# A minibinder against the helical face of a Legionella Rap1a domain

The binder covers a surface of helices and loops on the Rap1a immunity protein domain-containing protein from Legionella. A largely aliphatic patch lies at one end, small polar side chains line the middle, and a histidine and an aspartate sit beside a proline-containing loop at the other end.

Target sequence, possibly one domain of the protein: MKYFKIKLPLFAIFLMIPLYTYSSDSFILWKKCEGYINSTELIKSNGNVTSLEDPKIRLSLDGNFCVGYIHGFLDAQSSMQAKKYCPPYPMDTYQIAKVYSKYIQEHPEKLHQNSKITLLEALITYFPCRN

Starting minibinder, 72 residues: LEELKREAKESGLAGYPSVQGALARIDLFIKLAEKLLEKSGGKPTEETEIAEERIENSIYNFKRIIEFLKSQ

Here is the predicted structure of the unmutated complex.
């Protein structure tokens, strides 16, 4: 016990905190999905690029992030529990990004909430299941 | 890129905005990589490696979009 006695509890606590504190807030996901929407339109109008500093590059990275996040969320939902939303099929990921952007624009008080919660709420709001 | 466009057409999915957007992002990063290689005289640099990684990630995103649409 003489070499680990004081640092072991702090080390264990420190290692666990990152596992439970990592979450994307709604502002971050919202800005990424806004970039997805904006990059899609900007590239259609002007597809030329000469440097890493072109705004289309950053917006395209945001688009890839938004797509990956939405797909990861949907994969987790389909494998773990019954869906709480009833979307029209087929769902297009661009449509989901637009739905999320609209939801957050309508609810700016939720910008600091967990993005998984607000994404689920957006899907329930715009794709309610009828009962 | 031409292989990916053909895949979208053969699957009947080329009309979806998510598919069109994914192809456009791949094309953008390919053009970026080409320009960066021009600047470096054809030699790999940190910037060209970044652009190549972004092409790979964008292709992965495209494949995920195609799989998602097919699963429905």

The binder meets this surface mainly through helices 2 and 3. Each round makes one swap in the parent sequence, meaning the best design so far. However plausible they look, all structures and binding effects here are computed, not measured.

## Helix 3 at target His71

Round 1 swaps binder Phe68 to Met. The phenylalanine, near the end of helix 3, rests against target His71, Leu74 and Met91. This swap is expected to leave affinity for the target intact. Methionine keeps only the His71 contact, which suggests that the other two add little. The parent sequence keeps Phe68.

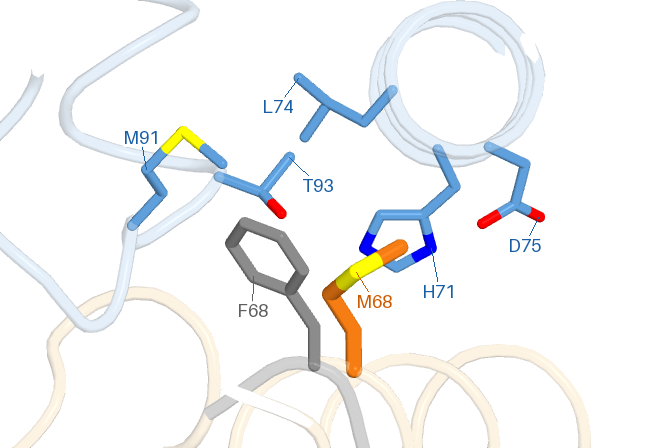
Binder Phe68 (gray) to Met (orange), with target His71, Leu74, Asp75, Met91 and Thr93 in blue. In every panel, a dashed line is a polar contact in that particular model; the text goes by what most predictions agree on, which may be fewer bonds.

## The patch around target Ile57 and Leu61

Round 2 swaps Phe29 to Leu in binder helix 2, where the ring covers target Ile57, Ser60 and Leu61. The variant's predicted affinity is lower than that of the parent sequence. Leucine only grazes Ile57, and nearby contacts shift: binder Leu28 reaches target Gly47, and binder Leu32 replaces Lys35 against target Thr50. Leucine is hydrophobic too, but probably lacks the reach and flat face to cover this patch. Phe29 stays.

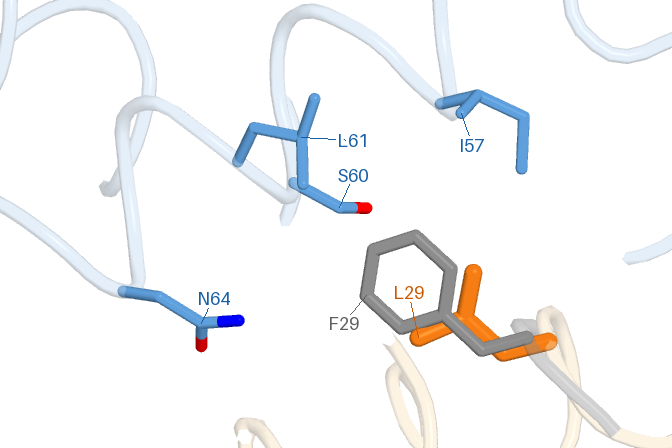
Binder Phe29 to Leu, with target Ile57, Ser60, Leu61 and Asn64.

Round 3 swaps Arg54 to Tyr in binder helix 3, where the arginine leans on target Leu61. In the prediction, this seems to help binding. Tyrosine touches both Leu61 and Ile57, and a broad ring likely suits these aliphatic side chains better than a flexible, charged chain does. Tyr54 enters the parent sequence.

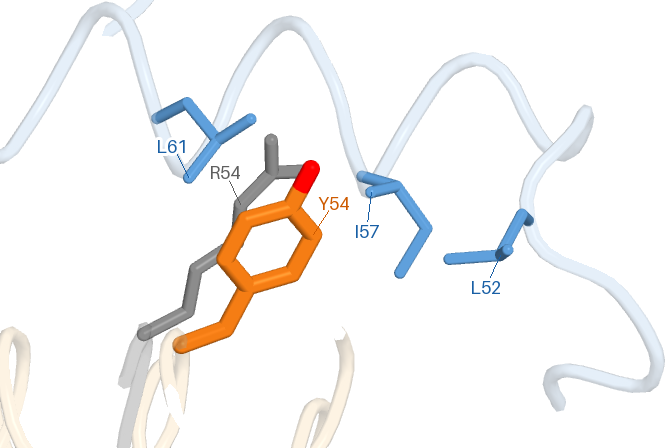
Binder Arg54 to Tyr, with target Leu52, Ile57 and Leu61.

Round 4 swaps binder Phe29 to Ala, removing the ring that lies over target Ile57, Ser60 and Leu61. The swap is expected to lower affinity. Alanine makes no lasting contact with the target. New contacts elsewhere, including a hydrogen bond from binder Tyr54 to target Ser60, apparently cannot make up for the uncovered surface. Phe29 is retained.

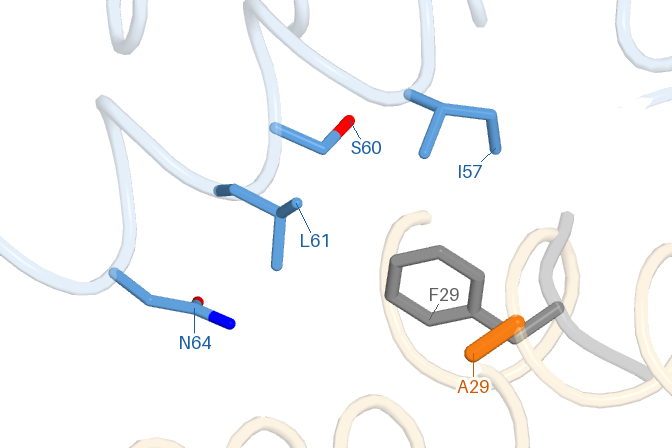
Binder Phe29 to Ala, with target Ile57, Ser60, Leu61 and Asn64.

## The flanks at target Met91 and Leu52

Round 5 swaps binder Phe68 to Trp, enlarging the ring that meets target His71, Leu74 and Met91. Modelled affinity is similar to that of the parent sequence. Tryptophan keeps those partners and adds a hydrogen bond to the Met91 backbone, while binder Gln72 stops packing against Met91. With methionine also tolerated, this site seems to accept a range of large, mostly nonpolar side chains. The swap is not carried forward.

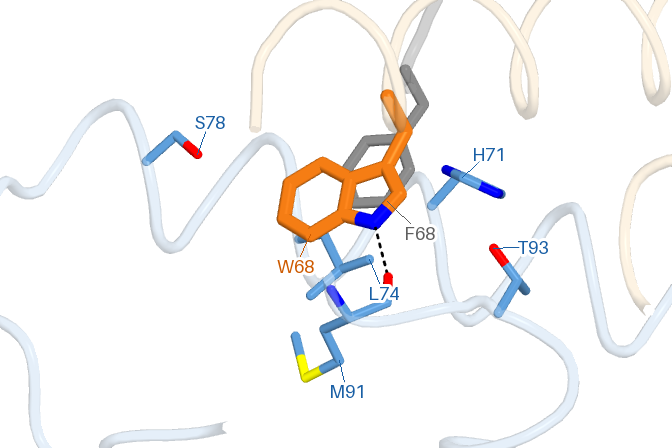
Binder Phe68 to Trp, with target His71, Leu74, Ser78, Met91 and Thr93.

Round 6 swaps Leu36 to Ser in binder helix 2, where the leucine only brushes target Leu52. As computed, this seems binding-neutral. Serine has no steady partner on the target, although binder Glu47 gains a hydrogen bond to the Leu52 backbone. Position 36 is probably too peripheral to matter much, and the parent sequence is unchanged.

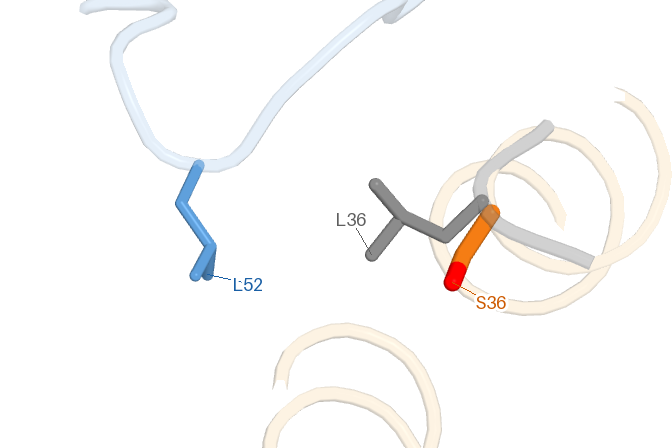
Binder Leu36 to Ser, with target Leu52.

## Around target Ser60

Round 7 swaps Leu28 to Glu in binder helix 2. The leucine nestles among target Ile43, Val49, Lys56 and Ile57. Glutamate here is expected to lower affinity for the target. It forms a salt bridge with Lys56 and a hydrogen bond to target Ser60, but loses Ile43, and binder Tyr54 shifts from target Ile57 to Leu52. The new polar bonds probably fail to repay the cost of stripping water from a carboxylate in such a nonpolar spot. Leu28 stays.

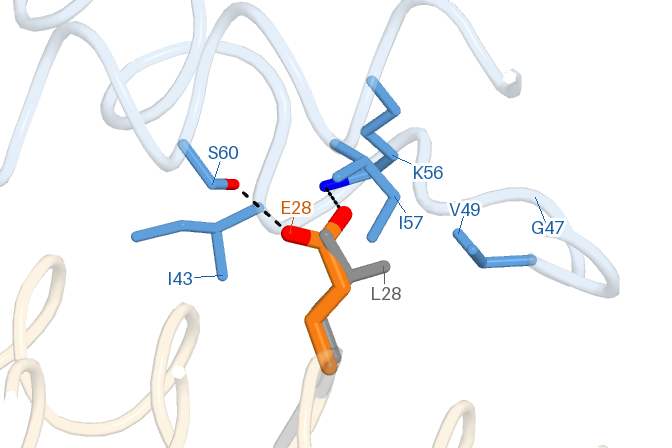
Binder Leu28 to Glu, with target Ile43, Gly47, Val49, Lys56, Ile57 and Ser60.

Round 8 swaps Arg25 to Asn in binder helix 2. The arginine lies against target Ser60 and hydrogen-bonds to target Asn64. Predicted affinity is about level with the parent sequence. Asparagine keeps both partners and adds hydrogen bonds to the side chain and backbone of Ser60. A short amide can apparently serve this polar stretch without arginine's length or charge. Arg25 remains.

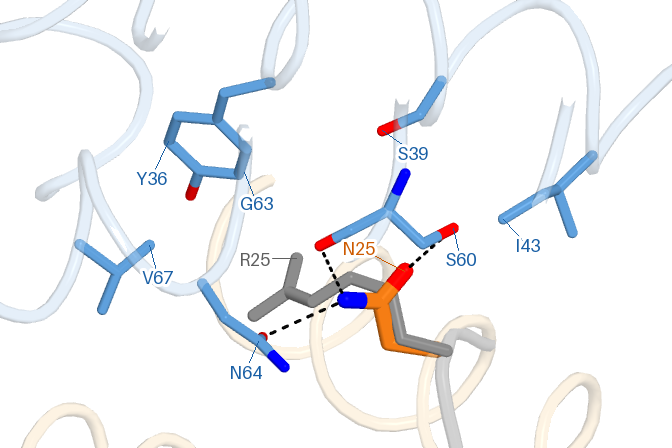
Binder Arg25 to Asn, with target residues including Ser60, Gly63 and Asn64.

Round 9 swaps binder Tyr54 to Phe, removing the hydroxyl from the ring that sits on target Ile57 and Leu61. The swap seems neutral for predicted binding. Phenylalanine holds both contacts, which points to the ring, rather than the hydroxyl, as the source of the gain in round 3. The parent sequence keeps Tyr54.

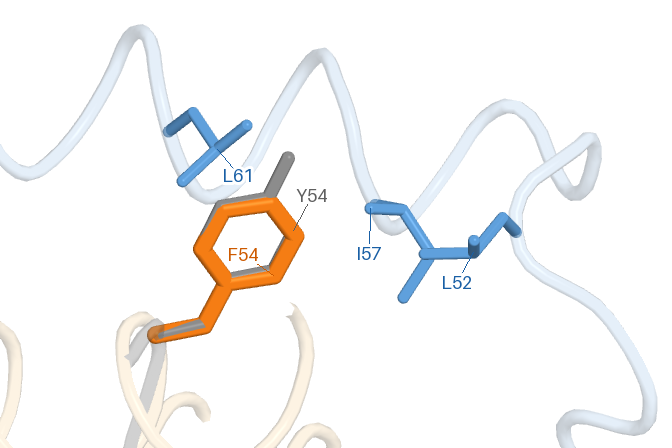
Binder Tyr54 to Phe, with target Leu52, Ile57 and Leu61.

Round 10 swaps binder Phe29 to His, putting a smaller, polar ring where phenylalanine spans target Ile57, Ser60 and Leu61. This is expected to leave affinity intact. Histidine contacts Ile57 and hydrogen-bonds to Ser60, while binder Gln20 and Ala24 pick up target Lys44. Set beside leucine and alanine, the result suggests that a flat ring matters here, though the added contacts may also offset the loss of Leu61. Phe29 stays.

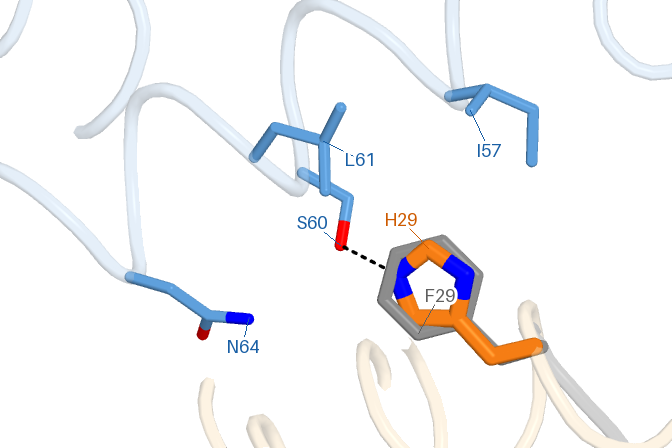
Binder Phe29 to His, with target Ile57, Ser60, Leu61 and Asn64.

## Helix 2 along target Tyr36, Thr40 and Ile43

Round 11 swaps Gly21 to His in binder helix 2, where the glycine has no stable contact with the target. The variant's computed affinity is higher than that of the parent sequence. Histidine fits against target Tyr36, Thr40 and Tyr94 and hydrogen-bonds to Tyr36. A polar ring plausibly suits this vacant site lined with aromatic and hydroxyl groups, and replacing glycine may also steady the helix. His21 joins Tyr54 in the parent sequence.

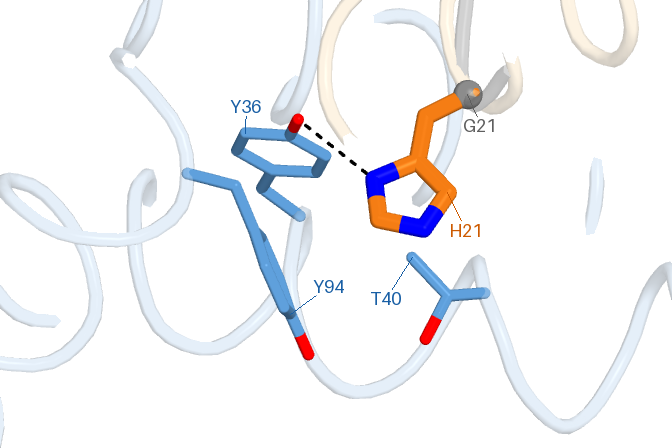
Binder Gly21 to His, with target Tyr36, Thr40 and Tyr94.

Round 12 swaps binder Leu28 to Phe, at the position surrounded by target Ile43, Val49, Lys56 and Ile57. In the prediction, this seems to hurt binding badly. The ring gains target Leu42 and Ser60 but loses Ile43. Other binder residues lose contacts too: Phe29 leaves target Ile57, and His21 and Lys39 give up their hydrogen bonds to target Tyr36 and the Thr50 backbone, respectively. The ring is probably too bulky for the site and unseats helix 2. Leu28 is retained.

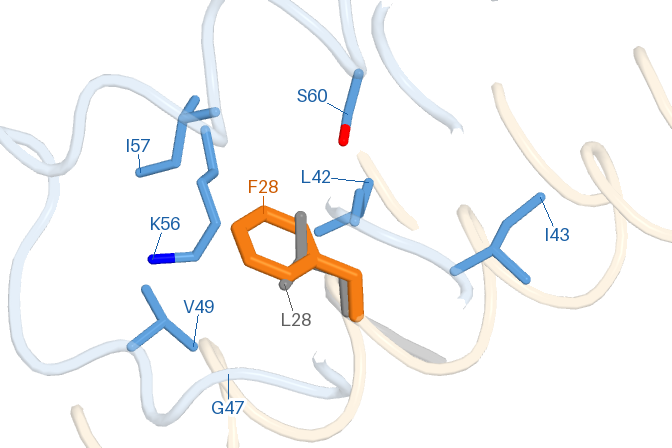
Binder Leu28 to Phe, with target residues including Leu42, Ile43, Val49, Lys56, Ile57 and Ser60.

Round 13 swaps binder Arg25 to Phe. The arginine now touches target Ser60 and Gly63 and hydrogen-bonds to Asn64. The swap is expected to leave affinity much as it is. Phenylalanine keeps Ser60 and Gly63 and spreads over target Tyr36, Ser39, Thr40 and Ile43. The arginine's bond to Asn64 disappears, as does the bond from binder His21 to Tyr36, although binder Asn61 gains one to Asn64. Wider packing and altered hydrogen bonding may roughly cancel. Arg25 stays.

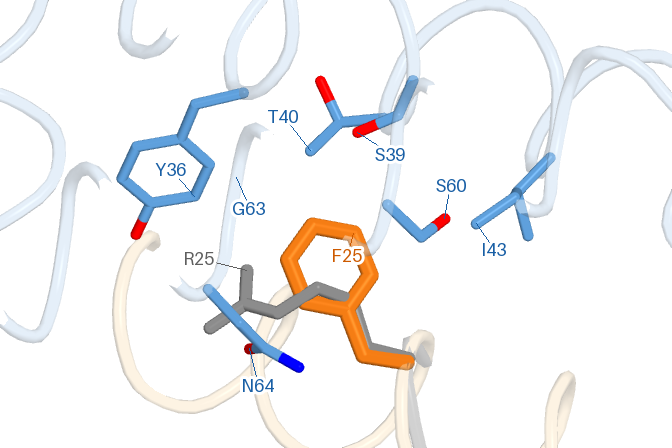
Binder Arg25 to Phe, the old binder overlaid on the new pose, with target Tyr36, Ser39, Thr40, Ile43, Ser60, Gly63 and Asn64.

## The binder's C-terminus and helix 3

Round 14 swaps Gln72 to Val at the binder's C-terminus. The glutamine lies along target Tyr89, Pro90 and Met91 and hydrogen-bonds to the Met91 backbone. Predicted affinity falls below that of the parent sequence. Valine still touches Tyr89 and Pro90 but loses Met91 entirely, likely because its short, nonpolar side chain can neither reach that backbone nor bond to it. Gln72 is kept.

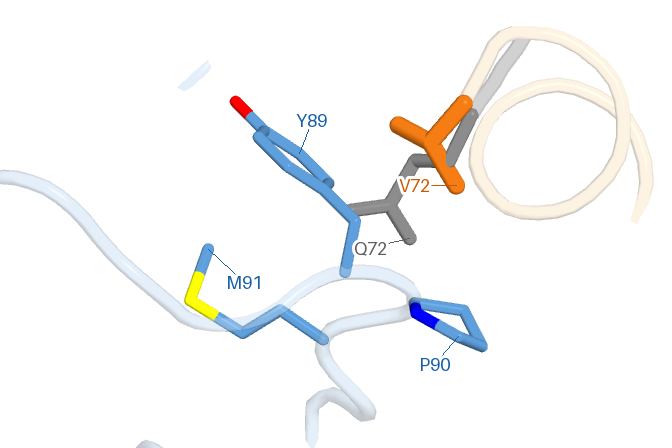
Binder Gln72 to Val, with target Tyr89, Pro90 and Met91.

Round 15 swaps Asn57 to Met in binder helix 3, where the asparagine has no consistent target partner. As modelled, this seems binding-neutral. Methionine only skims target Leu61 and Asn64, probably burying too little surface to count. The parent sequence keeps Asn57.

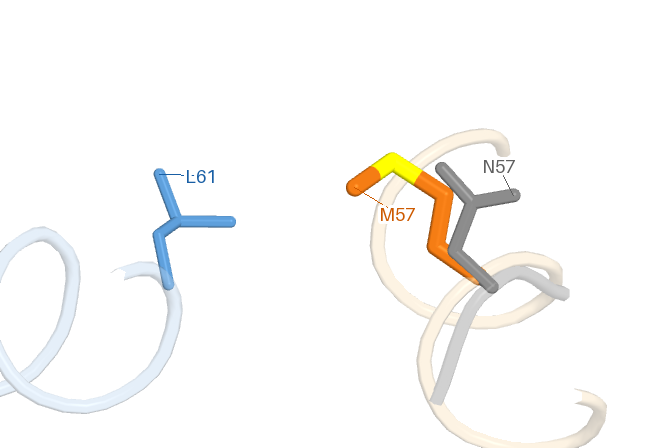
Binder Asn57 to Met, with target Leu61.

Round 16 swaps Arg64 to Trp in binder helix 3. The arginine rests on target His71 and forms a salt bridge with target Asp75. Tryptophan here is expected to lower affinity. It keeps the His71 contact but offers Asp75 no opposite charge, so the lost salt bridge is the likely cause. Arg64 stays.

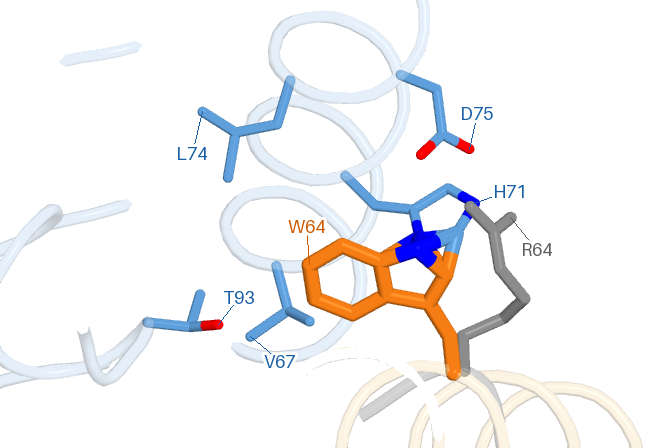
Binder Arg64 to Trp, with target Val67, His71, Leu74, Asp75 and Thr93.

## The whole interface

The best design overall carries Arg54 to Tyr and Gly21 to His. It is predicted to bind far better than the starting design, and its interface is modelled with confidence.

Final sequence: LEELKREAKESGLAGYPSVQHALARIDLFIKLAEKLLEKSGGKPTEETEIAEEYIENSIYNFKRIIEFLKSQ

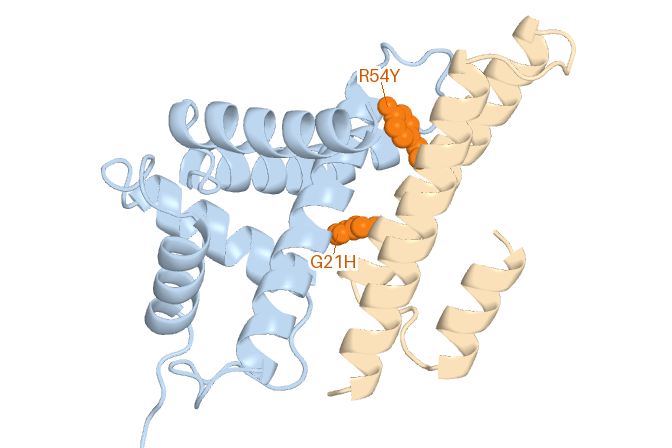
The final complex, with the target in pale blue, the binder in pale orange, and binder His21 and Tyr54 as orange spheres.

At the aliphatic patch, the predictions favor rings at binder positions 29 and 54, over target Ile57 and Leu61. Phenylalanine or histidine serves at 29, and tyrosine or phenylalanine at 54. Beside them, binder position 28 prefers leucine, a medium-sized nonpolar side chain, against target Ile43 and Val49. Histidine at binder position 21 fills the site formed by target Tyr36, Thr40 and Tyr94.

At the other end, the predictions favor specific polar partners: binder Arg64 for target Asp75, and binder Gln72 for the backbone of target Met91. Binder positions 25, 36, 57 and 68 tolerate the swaps tried, and extra contacts there bring no clear predicted gain. The binder changes to avoid are a negative charge or a bulky ring at 28, a smaller aliphatic side chain at 29, and side chains at 64 or 72 that give up those polar bonds.